The target is a high-potential iron-sulfur protein from Paraburkholderia madseniana, or possibly one domain of it. The site of interest consists mostly of loops, with a few helical residues, and mixes polar and hydrophobic side chains.

Target sequence: MLESDTNAQALGYRTDATRVDRGRLPKHQAGQTCASCQFFQGKAGDATGPCQVFEVFAGKLVNAKGLCSSYVTNA

The binder is an antibody Fv, with each chain numbered sequentially. Its starting sequence is: VH: QVQLKQSGPGLVAPSQSLSITCTVSGFSLDDYGVSWVRQPPGKGLEWLGVIYPYGFAAYNSALKSRLTISKDNSKSQVFLKMNSLQSEDTARYYCASKTDGTNAMDYWGQGTSVTVSA VL: DVLMTQSPLSLPVSLGDQASISCRSSQSLLNSHGIERLEWYLQKPGQSPKLLIYKASNRFSGVPNRFSGSGSGTDFTLKISRVEAEDLGVYYCFQSYSLPQTFGGGTKLEIK

Computed backbone of the complex, before any changes:
């Protein structure tokens, strides 16, 4: 998924979590990425994978190192 | 200690809008999500939607055209709005916390009984 | 949407019996982190629902150990080893794997 995508912009998606807007995600901590998100459907070690926020991402893949405002820890 | 307290009208005319407020304490809406669930009389539980800490909301597919979940983190309030109510929307409406300890609907409000009558 | 199917719809038991409730999902609930996103809730008469089990097998705080959850993928079971009067009510399974999240139809546990 491109960061310029309208849906990516609506959720503040960045392909790399270190570049997220801290104004939108003020409690973001290092290590919180799509790879550790409850909604990520990629396998361990995959560079990209599907996201369960499916209707917003329209079936596009997200970067495992990325992050957006729909982040929920997988605990 | 986590508590969720609900308010809103009990009797609503057909085609009107429902608004219910869930006031939370013992946690911050910046940290945890809140889910909404309803139960028509004598029927099962129906998931309505959820709002997450950063404001992302998701909805029941059949109801999403009529349903809005929003919040005001500074007031510890989550809002459920449903438009165009019909008799089949008569139900008890619950809010529930979704803490990161379980990622489940771990603590529930008392419920708000809503009757839609002609 | 993920369809959740419970059986039986009604489960009459005697106090002290073992009870077993089945829940089947239309797709696997195992997420990419190895977690089964299946929950069980109990609603006693006149009360709000309460969380019993999360992640298929984890008992929530205060839930007696006579409750156990098991299963994986699409087939899940809640067992009560010795039914007590306080266990009566309606049990719901719930998937939190995908959006929209969905309940099963419920299983009424009753004395007979």
């Amino acid at each position: 998924m491109l960061e310029s995508d309208t849906n990516a912009q609506a959720l503040g998606y960045r392909t790399d979590a270190t570049r997220v807007d801290r104004g939108r995600l003020p409690k973001h901590q290092a290590g919180q990425t799509c790879a550790s998100c409850q909604f990520f459907q990629g396998k361990a070690g995959d560079a990209t994978g599907p996201c369960q926020v499916f209707e917003v991402f329209a079936g596009k893949l997200v970067n495992a190192k990325g992050l957006c405002s729909s982040y929920v820890t997988n605990a | 200690q986590v508590q969720l307290k609900q308010s809103g009208p009990g009797l609503v005319a057909p085609s009107q809008s429902l608004s219910i407020t869930c006031t939370v304490s013992g946690f911050s809406l910046d940290d945890y999500g809140v889910s909404w669930v309803r139960q028509p009389p004598g029927k099962g539980l129906e998931w309505l939607g959820v709002i997450y800490p950063y404001g992302f909301a998701a909805y029941n597919s059949a109801l999403k055209s009529r349903l809005t979940i929003s919040k005001d983190n500074s007031k510890s309030q989550v809002f459920l709005k449903m438009n165009s109510l019909q008799s089949e929307d008569t139900a008890r409406y619950y809010c529930a916390s979704k803490t990161d300890g379980t990622n489940a609907m771990d603590y529930w409000g008392q419920g708000t009984s809503v009757t839609v009558s002609a | 949407d993920v369809l959740m199917t419970q059986s039986p719809l009604s489960l009459p038991v005697s106090l002290g019996d073992q009870a077993s409730i089945s829940c089947r999902s239309s797709q696997s609930l195992l997420n990419s982190h190895g977690i089964e996103r299946l929950e069980w809730y109990l609603q006693k008469p006149g009360q709000s629902p309460k969380l019993l089990i999360y992640k298929a097998s984890n008992r929530f705080s205060g839930v007696p150990n006579r409750f156990s959850g098991s299963g994986s993928g699409t087939d899940f079971t809640l067992k009560i080893s010795r039914v007590e009067a306080e266990d009566l009510g309606v049990y719901y399974c719930f998937q939190s794997y995908s959006l929209p999240q969905t309940f099963g139809g419920g299983t009424k546990l009753e004395i007979k």

All structures and binding outcomes here come from computer models of the complex, not from measurements. Each design mutates the template, the best design so far, and is compared with it. The first template is the starting antibody, which has no reliably modelled position on the target.

## Design 1

What happens with heavy Asp30Ser/Phe56Arg and light Lys55Tyr?

Predicted affinity is lower, so the template stays. The mutations remove charges from CDR-H1 and CDR-L2 and replace an aromatic ring in CDR-H2 with a positive charge. Neither antibody docks reliably, so contacts cannot explain the decline.

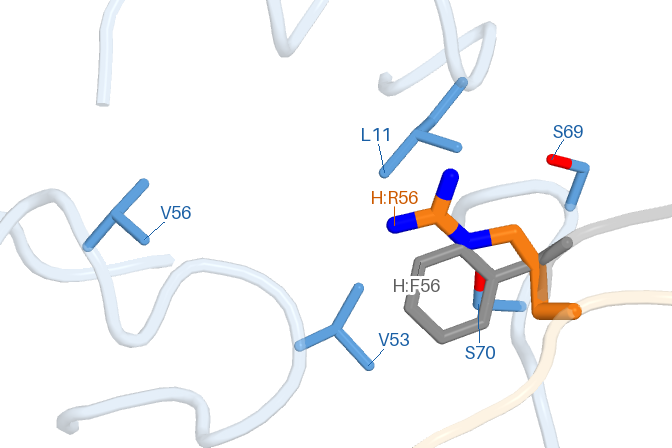
Heavy Phe56Arg with target Leu11, Val53 and Ser70; in the close-ups, old side chains are gray, new ones orange and target residues blue. These views use one predicted model apiece and draw its polar contacts as dashes; the text goes by what most predictions agree on, which may be fewer bonds.

## Design 2

How does heavy Asp30Glu fare with light Lys55Met/Ser96Thr?

The combination lowers predicted affinity and is dropped. Glutamate lengthens the CDR-H1 acid, methionine removes a CDR-L2 charge, and threonine adds a branch in CDR-L3. With the docking still uncertain, the cause is unknown.

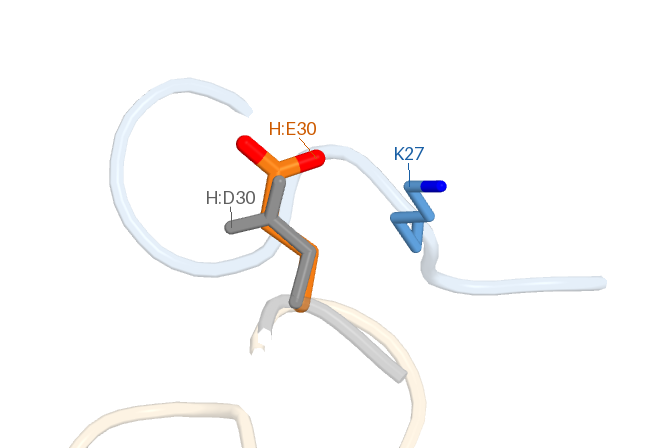
Heavy Asp30Glu with target Lys27.

## Design 3

What does heavy Tyr52Arg/Thr102Lys do?

It gives lower predicted affinity, leaving the template unchanged. Long, positive side chains enter CDR-H2 and CDR-H3, one at the expense of a ring. Such groups generally need polar partners, but the model is too uncertain to show what they meet.

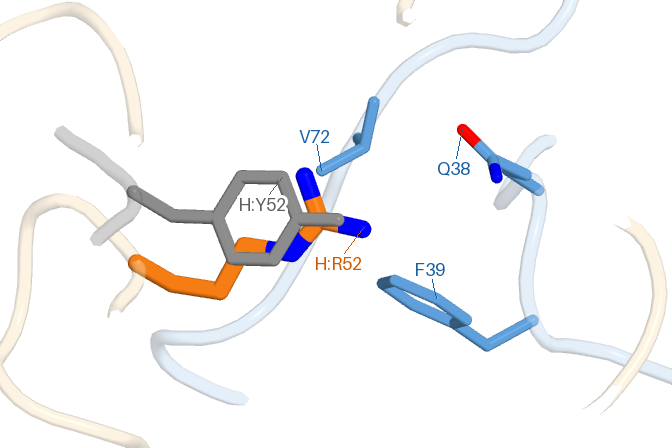
Heavy Tyr52Arg with target Gln38, Phe39 and Val72.

## Design 4

What follows from heavy Thr102Tyr with light Lys55Ser/Leu99Ile?

Predicted affinity falls below the template's, and the design is discarded. CDR-H3 gains a ring, CDR-L2 loses a long charged side chain, and a hydrophobic residue in CDR-L3 now branches closer to the backbone. There are no dependable contacts to separate these effects.

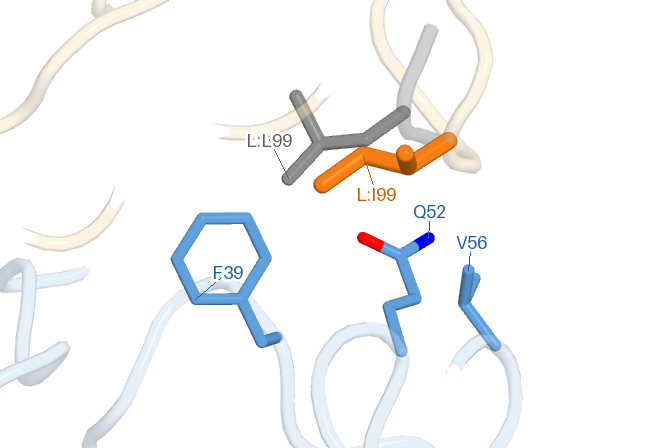
Light Leu99Ile with target Phe39, Gln52 and Val56.

## Design 5

How does light Arg37Lys/Leu99Arg compare with the template?

Its predicted affinity is lower, so neither mutation is kept. Lysine preserves the CDR-L1 charge with fewer hydrogen-bond donors, while arginine puts a charge at a hydrophobic CDR-L3 position. The complex remains too poorly defined to say which matters.

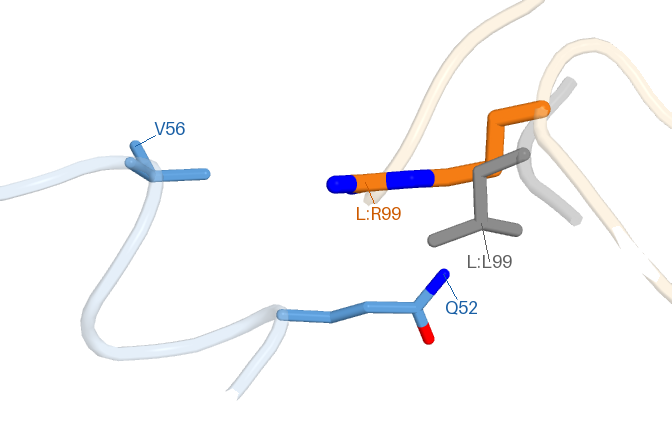
Light Leu99Arg with target Gln52 and Val56, the old binder superimposed on the new pose.

## Design 6

What is the effect of heavy Ala57Pro with light His33Lys/Gln101Asn?

The template stays, because predicted affinity is lower. Proline constrains the CDR-H2 backbone, lysine replaces a compact CDR-L1 ring with a flexible chain, and asparagine shortens a CDR-L3 amide. Again, no settled arrangement offers an explanation.

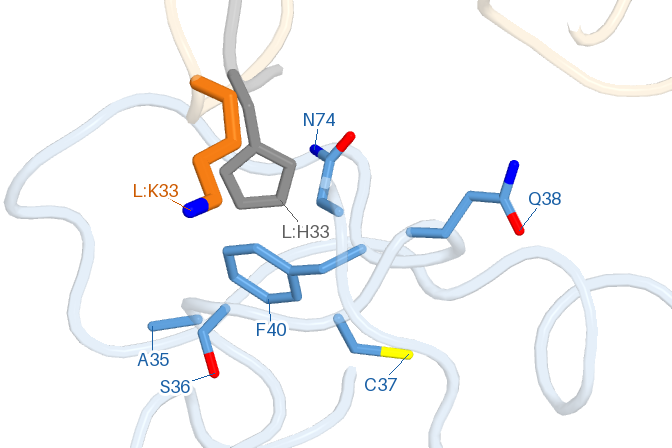
Light His33Lys with target Ser36, Cys37, Gln38 and Asn74.

## Design 7

What comes of heavy Tyr52Gly with light Ser98Asn?

This pair has lower predicted affinity and is set aside. Glycine removes a whole side chain from CDR-H2, and asparagine enlarges a polar one in CDR-L3. Both designs that replace heavy Tyr52 decline, hinting that its ring is useful, though neither docks reliably or tests it alone.

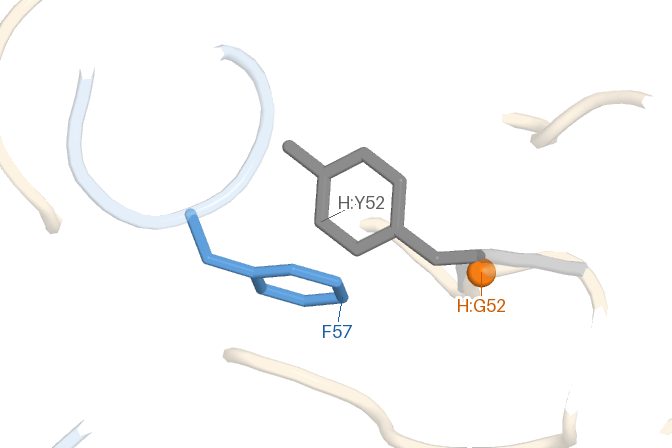
Heavy Tyr52Gly with target Phe57, the old binder superimposed on the new pose.

## Design 8

How does heavy Tyr54Trp fare with light Ile35His/Ser96Asp?

Predicted affinity is higher, and this design becomes the template. The antibody now has a defined position on the target. In CDR-H2, heavy Trp54 lies against target Leu25, Lys27, His28, Gln32, Leu67, Ser69 and Tyr71. Its broad indole plausibly covers this mixed surface better than tyrosine could.

In CDR-L1, light His35 hydrogen-bonds to the backbone of target Asn74, which an isoleucine side chain cannot do. In CDR-L3, light Asp96 hydrogen-bonds to target Gln38 through both backbone and side chain. The mutations arrive together, so their individual contributions are unknown.

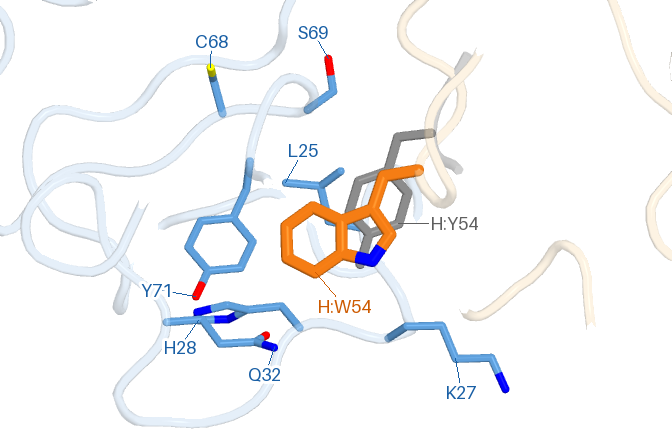
Heavy Tyr54Trp with target Leu25, Lys27, His28, Gln32, Ser69 and Tyr71.

## Design 9

What happens with heavy Phe56Met and light His33Phe/Ser98Thr?

Predicted affinity is much lower, and the template is retained. The variant no longer docks reliably. In the template, heavy Phe56 rests on target Leu11, Val53 and Ser70, and light Ser98 on target Gln52. Light His33 fits against target Ser36, Gln38 and Asn74, hydrogen-bonding to Asn74 and the Cys37 backbone.

Phenylalanine lacks histidine's hydrogen-bonding nitrogens, and methionine lacks a flat ring. Either loss could contribute, as could threonine's extra bulk.

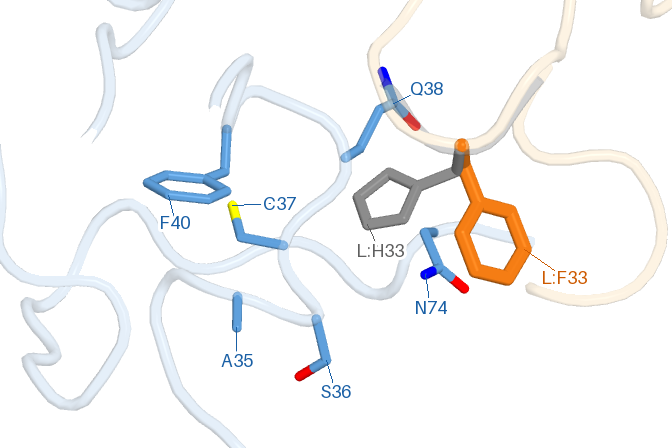
Light His33Phe with target Ser36, Cys37, Gln38 and Asn74, the variant superimposed on the earlier design's pose.

## Design 10

What does heavy Phe56Val do alongside light Leu30Ile/Ser98Glu?

Much lower predicted affinity rules this design out, and its docking becomes uncertain. Valine may be too short to reach the patch that heavy Phe56 covers. Glutamate brings length and charge to where light Ser98 meets target Gln52. Light Leu30 only grazes target Gln41, making it a less obvious cause.

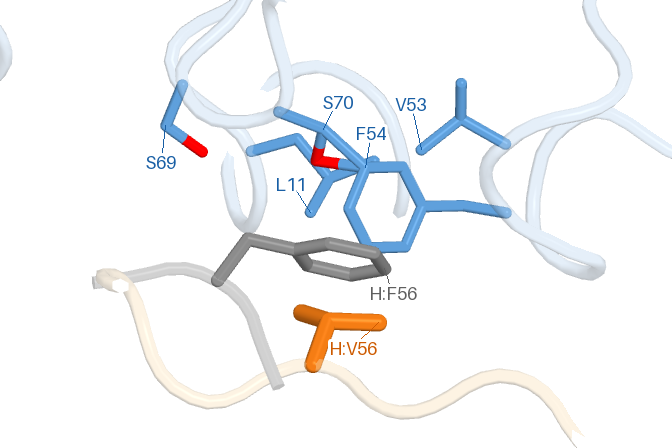
Heavy Phe56Val with target Leu11, Val53 and Ser70.

## Design 11

How does heavy Pro53Ile fare with light Ser32Ala/Asn58Thr?

The design has higher predicted affinity and takes over as the template. Heavy Ile53 brushes target Gln32 and Tyr71, where proline made no lasting contact. Light Ala32 still rests on target Gln41 but loses serine's hydrogen bonds to that residue and to the Phe40 backbone. Light position 58, in CDR-L2, has no steady contact before or after.

Elsewhere, heavy Asp30 gains a salt bridge to target Lys27, and heavy Trp54 now packs against target Pro26 and hydrogen-bonds to its backbone. Light His33, Tyr97 and Leu99 lose packing against target Gln38, Gln52 and Val53, respectively. Removing proline may let neighbouring Trp54 settle better, although that mutation is not tested alone.

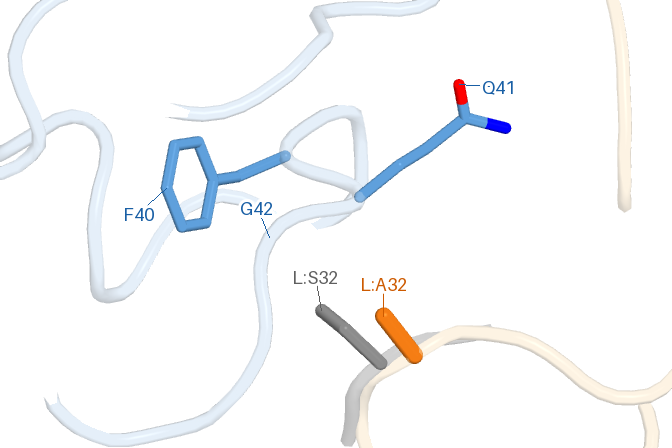
Light Ser32Ala with target Phe40, Gln41 and Gly42.

## Design 12

What follows from heavy Asp31Thr/Thr99Ser/Asp100Glu with light Ser98Gly?

Predicted affinity is higher, so all four mutations enter the template. Heavy positions 31 in CDR-H1 and 99 in CDR-H3 make no sustained contact in either design. Heavy Glu100 skims target Thr73 and Ala75, as aspartate did, and light Gly98 keeps serine's faint contact with target Gln52. The contacts do not explain the gain, which might reflect loop shape or charge.

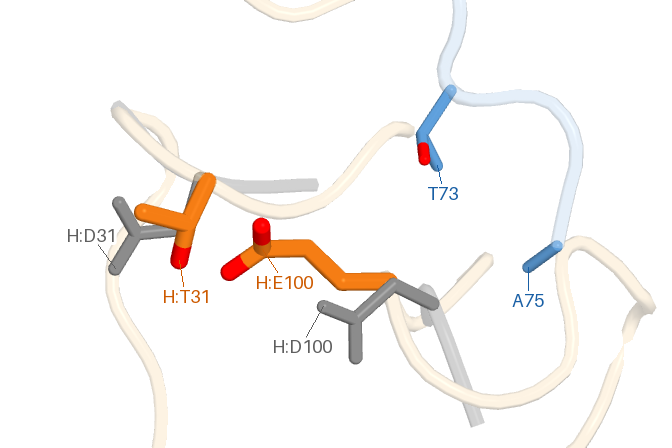
Heavy Asp100Glu and Asp31Thr with target Thr73 and Ala75.

## Design 13

What is the effect of light His33Tyr/Asp96Thr/Tyr97Gln?

The result is far lower predicted affinity, and the template stands. No reliable docking remains. All three original residues form hydrogen bonds: light His33 to target Cys37 and Asn74, light Asp96 to target Gln38, and the light Tyr97 backbone to target Gln52.

Tyrosine can hydrogen-bond, but its hydroxyl lies farther out than histidine's nitrogens. Lysine, phenylalanine and tyrosine at light 33 all appear in declining designs, suggesting a need for a compact polar ring, though other mutations always accompany them.

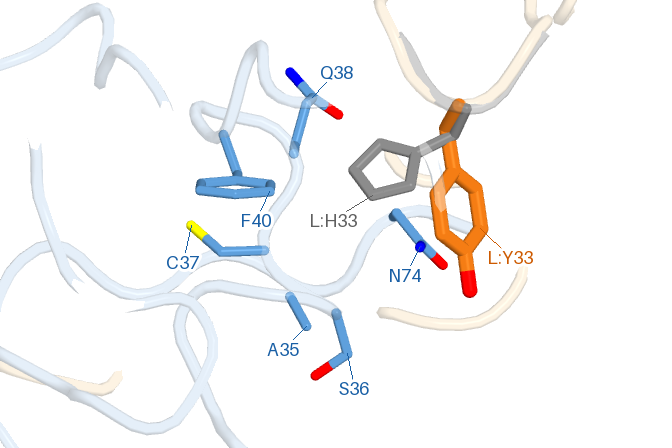
Light His33Tyr with target Ser36, Cys37, Gln38 and Asn74, the variant superimposed on the earlier design's pose.

## Design 14

How does light Asp96Thr/Leu99Gly compare with the template?

Its predicted affinity is much lower, so it is discarded. Light Thr96 only grazes target Gln38, losing aspartate's hydrogen bonds, and light Gly99 loses leucine's packing against target Phe39. New packing of heavy Glu100 on target Thr73 and light His35 on target Ala75 does not compensate. CDR-L3 probably benefits from pairing a hydrogen-bond acceptor with a hydrophobic side chain, but the two losses cannot be separated.

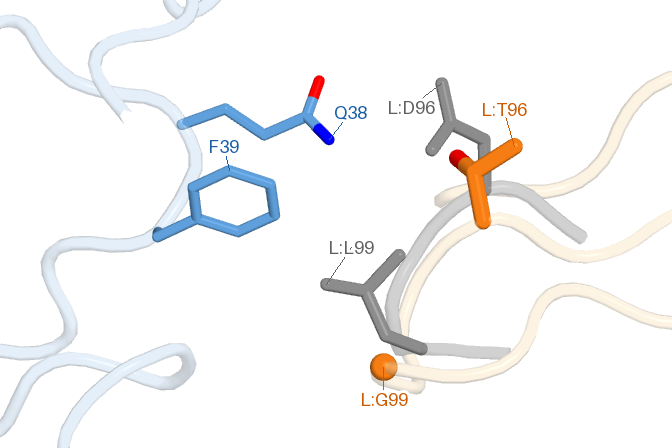
Light Asp96Thr and Leu99Gly with target Gln38 and Phe39.

## Design 15

What comes of heavy Ile53Leu/Phe56His with light Tyr97Ser?

Predicted affinity ends up far lower, and the template is unchanged. The variant's position on the target is uncertain. Heavy Ile53 had only marginal contacts, and light Tyr97 bonded through its backbone, though its ring may support the loop.

Histidine puts a smaller, polar ring where heavy Phe56 meets target Leu11 and Val53. Together with the arginine, methionine and valine designs, this suggests a preference for a nonpolar aromatic ring, without isolating it.

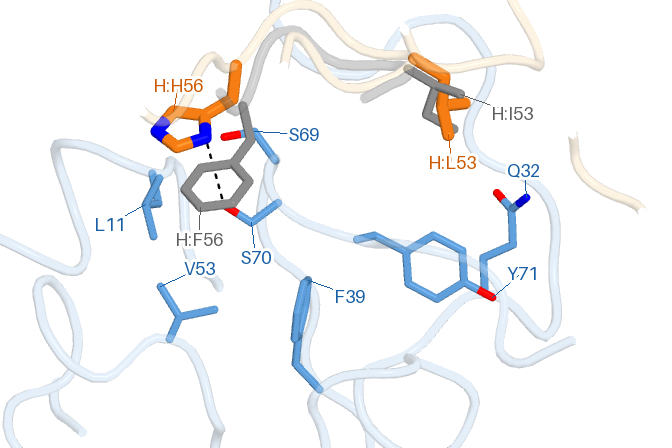
Heavy Phe56His and Ile53Leu with target Leu11, Gln32, Val53 and Tyr71.

## Design 16

What happens with heavy Ala58Leu and light Pro100Thr?

Predicted affinity is higher, making this the template. In CDR-H2, heavy Leu58 just reaches target Phe39, with which alanine had no steady contact. Light position 100 makes no lasting contact either way, but losing proline may relax CDR-L3.

Heavy Asn103 gains packing against target Thr73, and light His35 against target Ala75, while light Tyr97 loses its backbone hydrogen bond to target Gln52. The gain may come from a small adjustment across the interface.

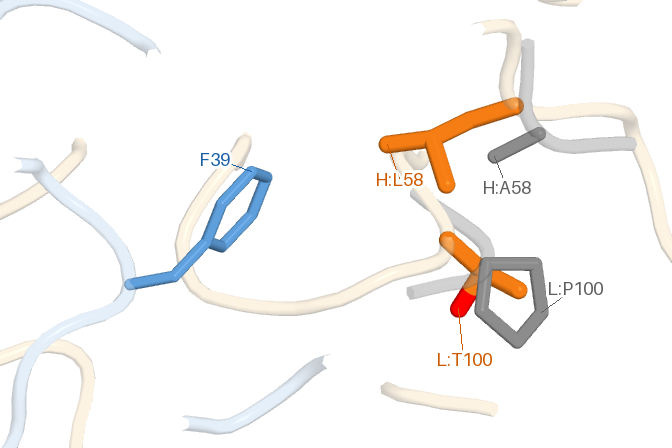
Heavy Ala58Leu and light Pro100Thr with target Phe39.

## What the target wants

Design 16 is the best overall, carrying the mutations of designs 8, 11, 12 and 16. Its predicted affinity is much higher than the starting antibody's, and its interface is modelled with moderate confidence.

Final sequence: VH: QVQLKQSGPGLVAPSQSLSITCTVSGFSLDTYGVSWVRQPPGKGLEWLGVIYIWGFALYNSALKSRLTISKDNSKSQVFLKMNSLQSEDTARYYCASKSEGTNAMDYWGQGTSVTVSA VL: DVLMTQSPLSLPVSLGDQASISCRSSQSLLNAHGHERLEWYLQKPGQSPKLLIYKASTRFSGVPNRFSGSGSGTDFTLKISRVEAEDLGVYYCFQDYGLTQTFGGGTKLEIK

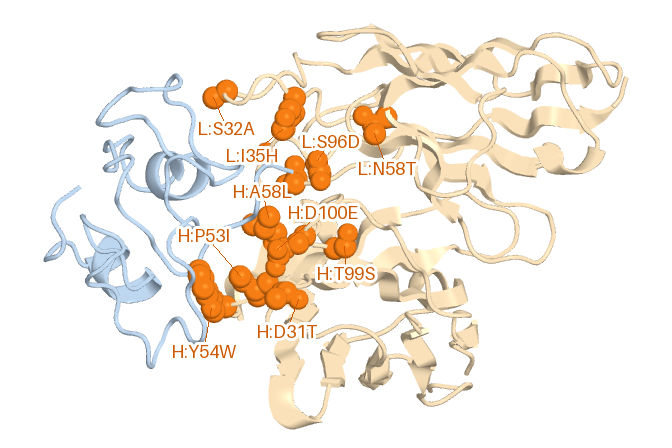
The final complex, with the target pale blue, the binder pale orange and side chains that differ from the start as orange spheres.

On the heavy chain, the predictions favor aromatic side chains in CDR-H2: Trp54 across the target surface from Leu25 and Pro26 to Tyr71, Phe56 against target Phe39, Val53 and Ser70, and Tyr52 against target Val72. Acidic heavy Asp30 complements target Lys27, while the amide of heavy Asn103 suits target Gln38 and the Thr73 backbone.

On the light chain, they favor hydrogen-bonding groups: His33 for target Asn74 and the Cys37 backbone, His35 for the Asn74 backbone, and Arg37 for Gln38 and the Ala75 backbone. Light Asp96 also meets target Gln38, though only its backbone bond persists in the final model. Hydrophobic light Leu99 covers target Phe39, Gln52 and Val53, and small light Ala32 suffices beside target Gln41.

The predictions argue against replacing heavy Tyr52, heavy Phe56, light His33 or light Leu99, and against threonine at light 96 or side chains larger than serine at light 98. Every design combines mutations, so these preferences remain inferences.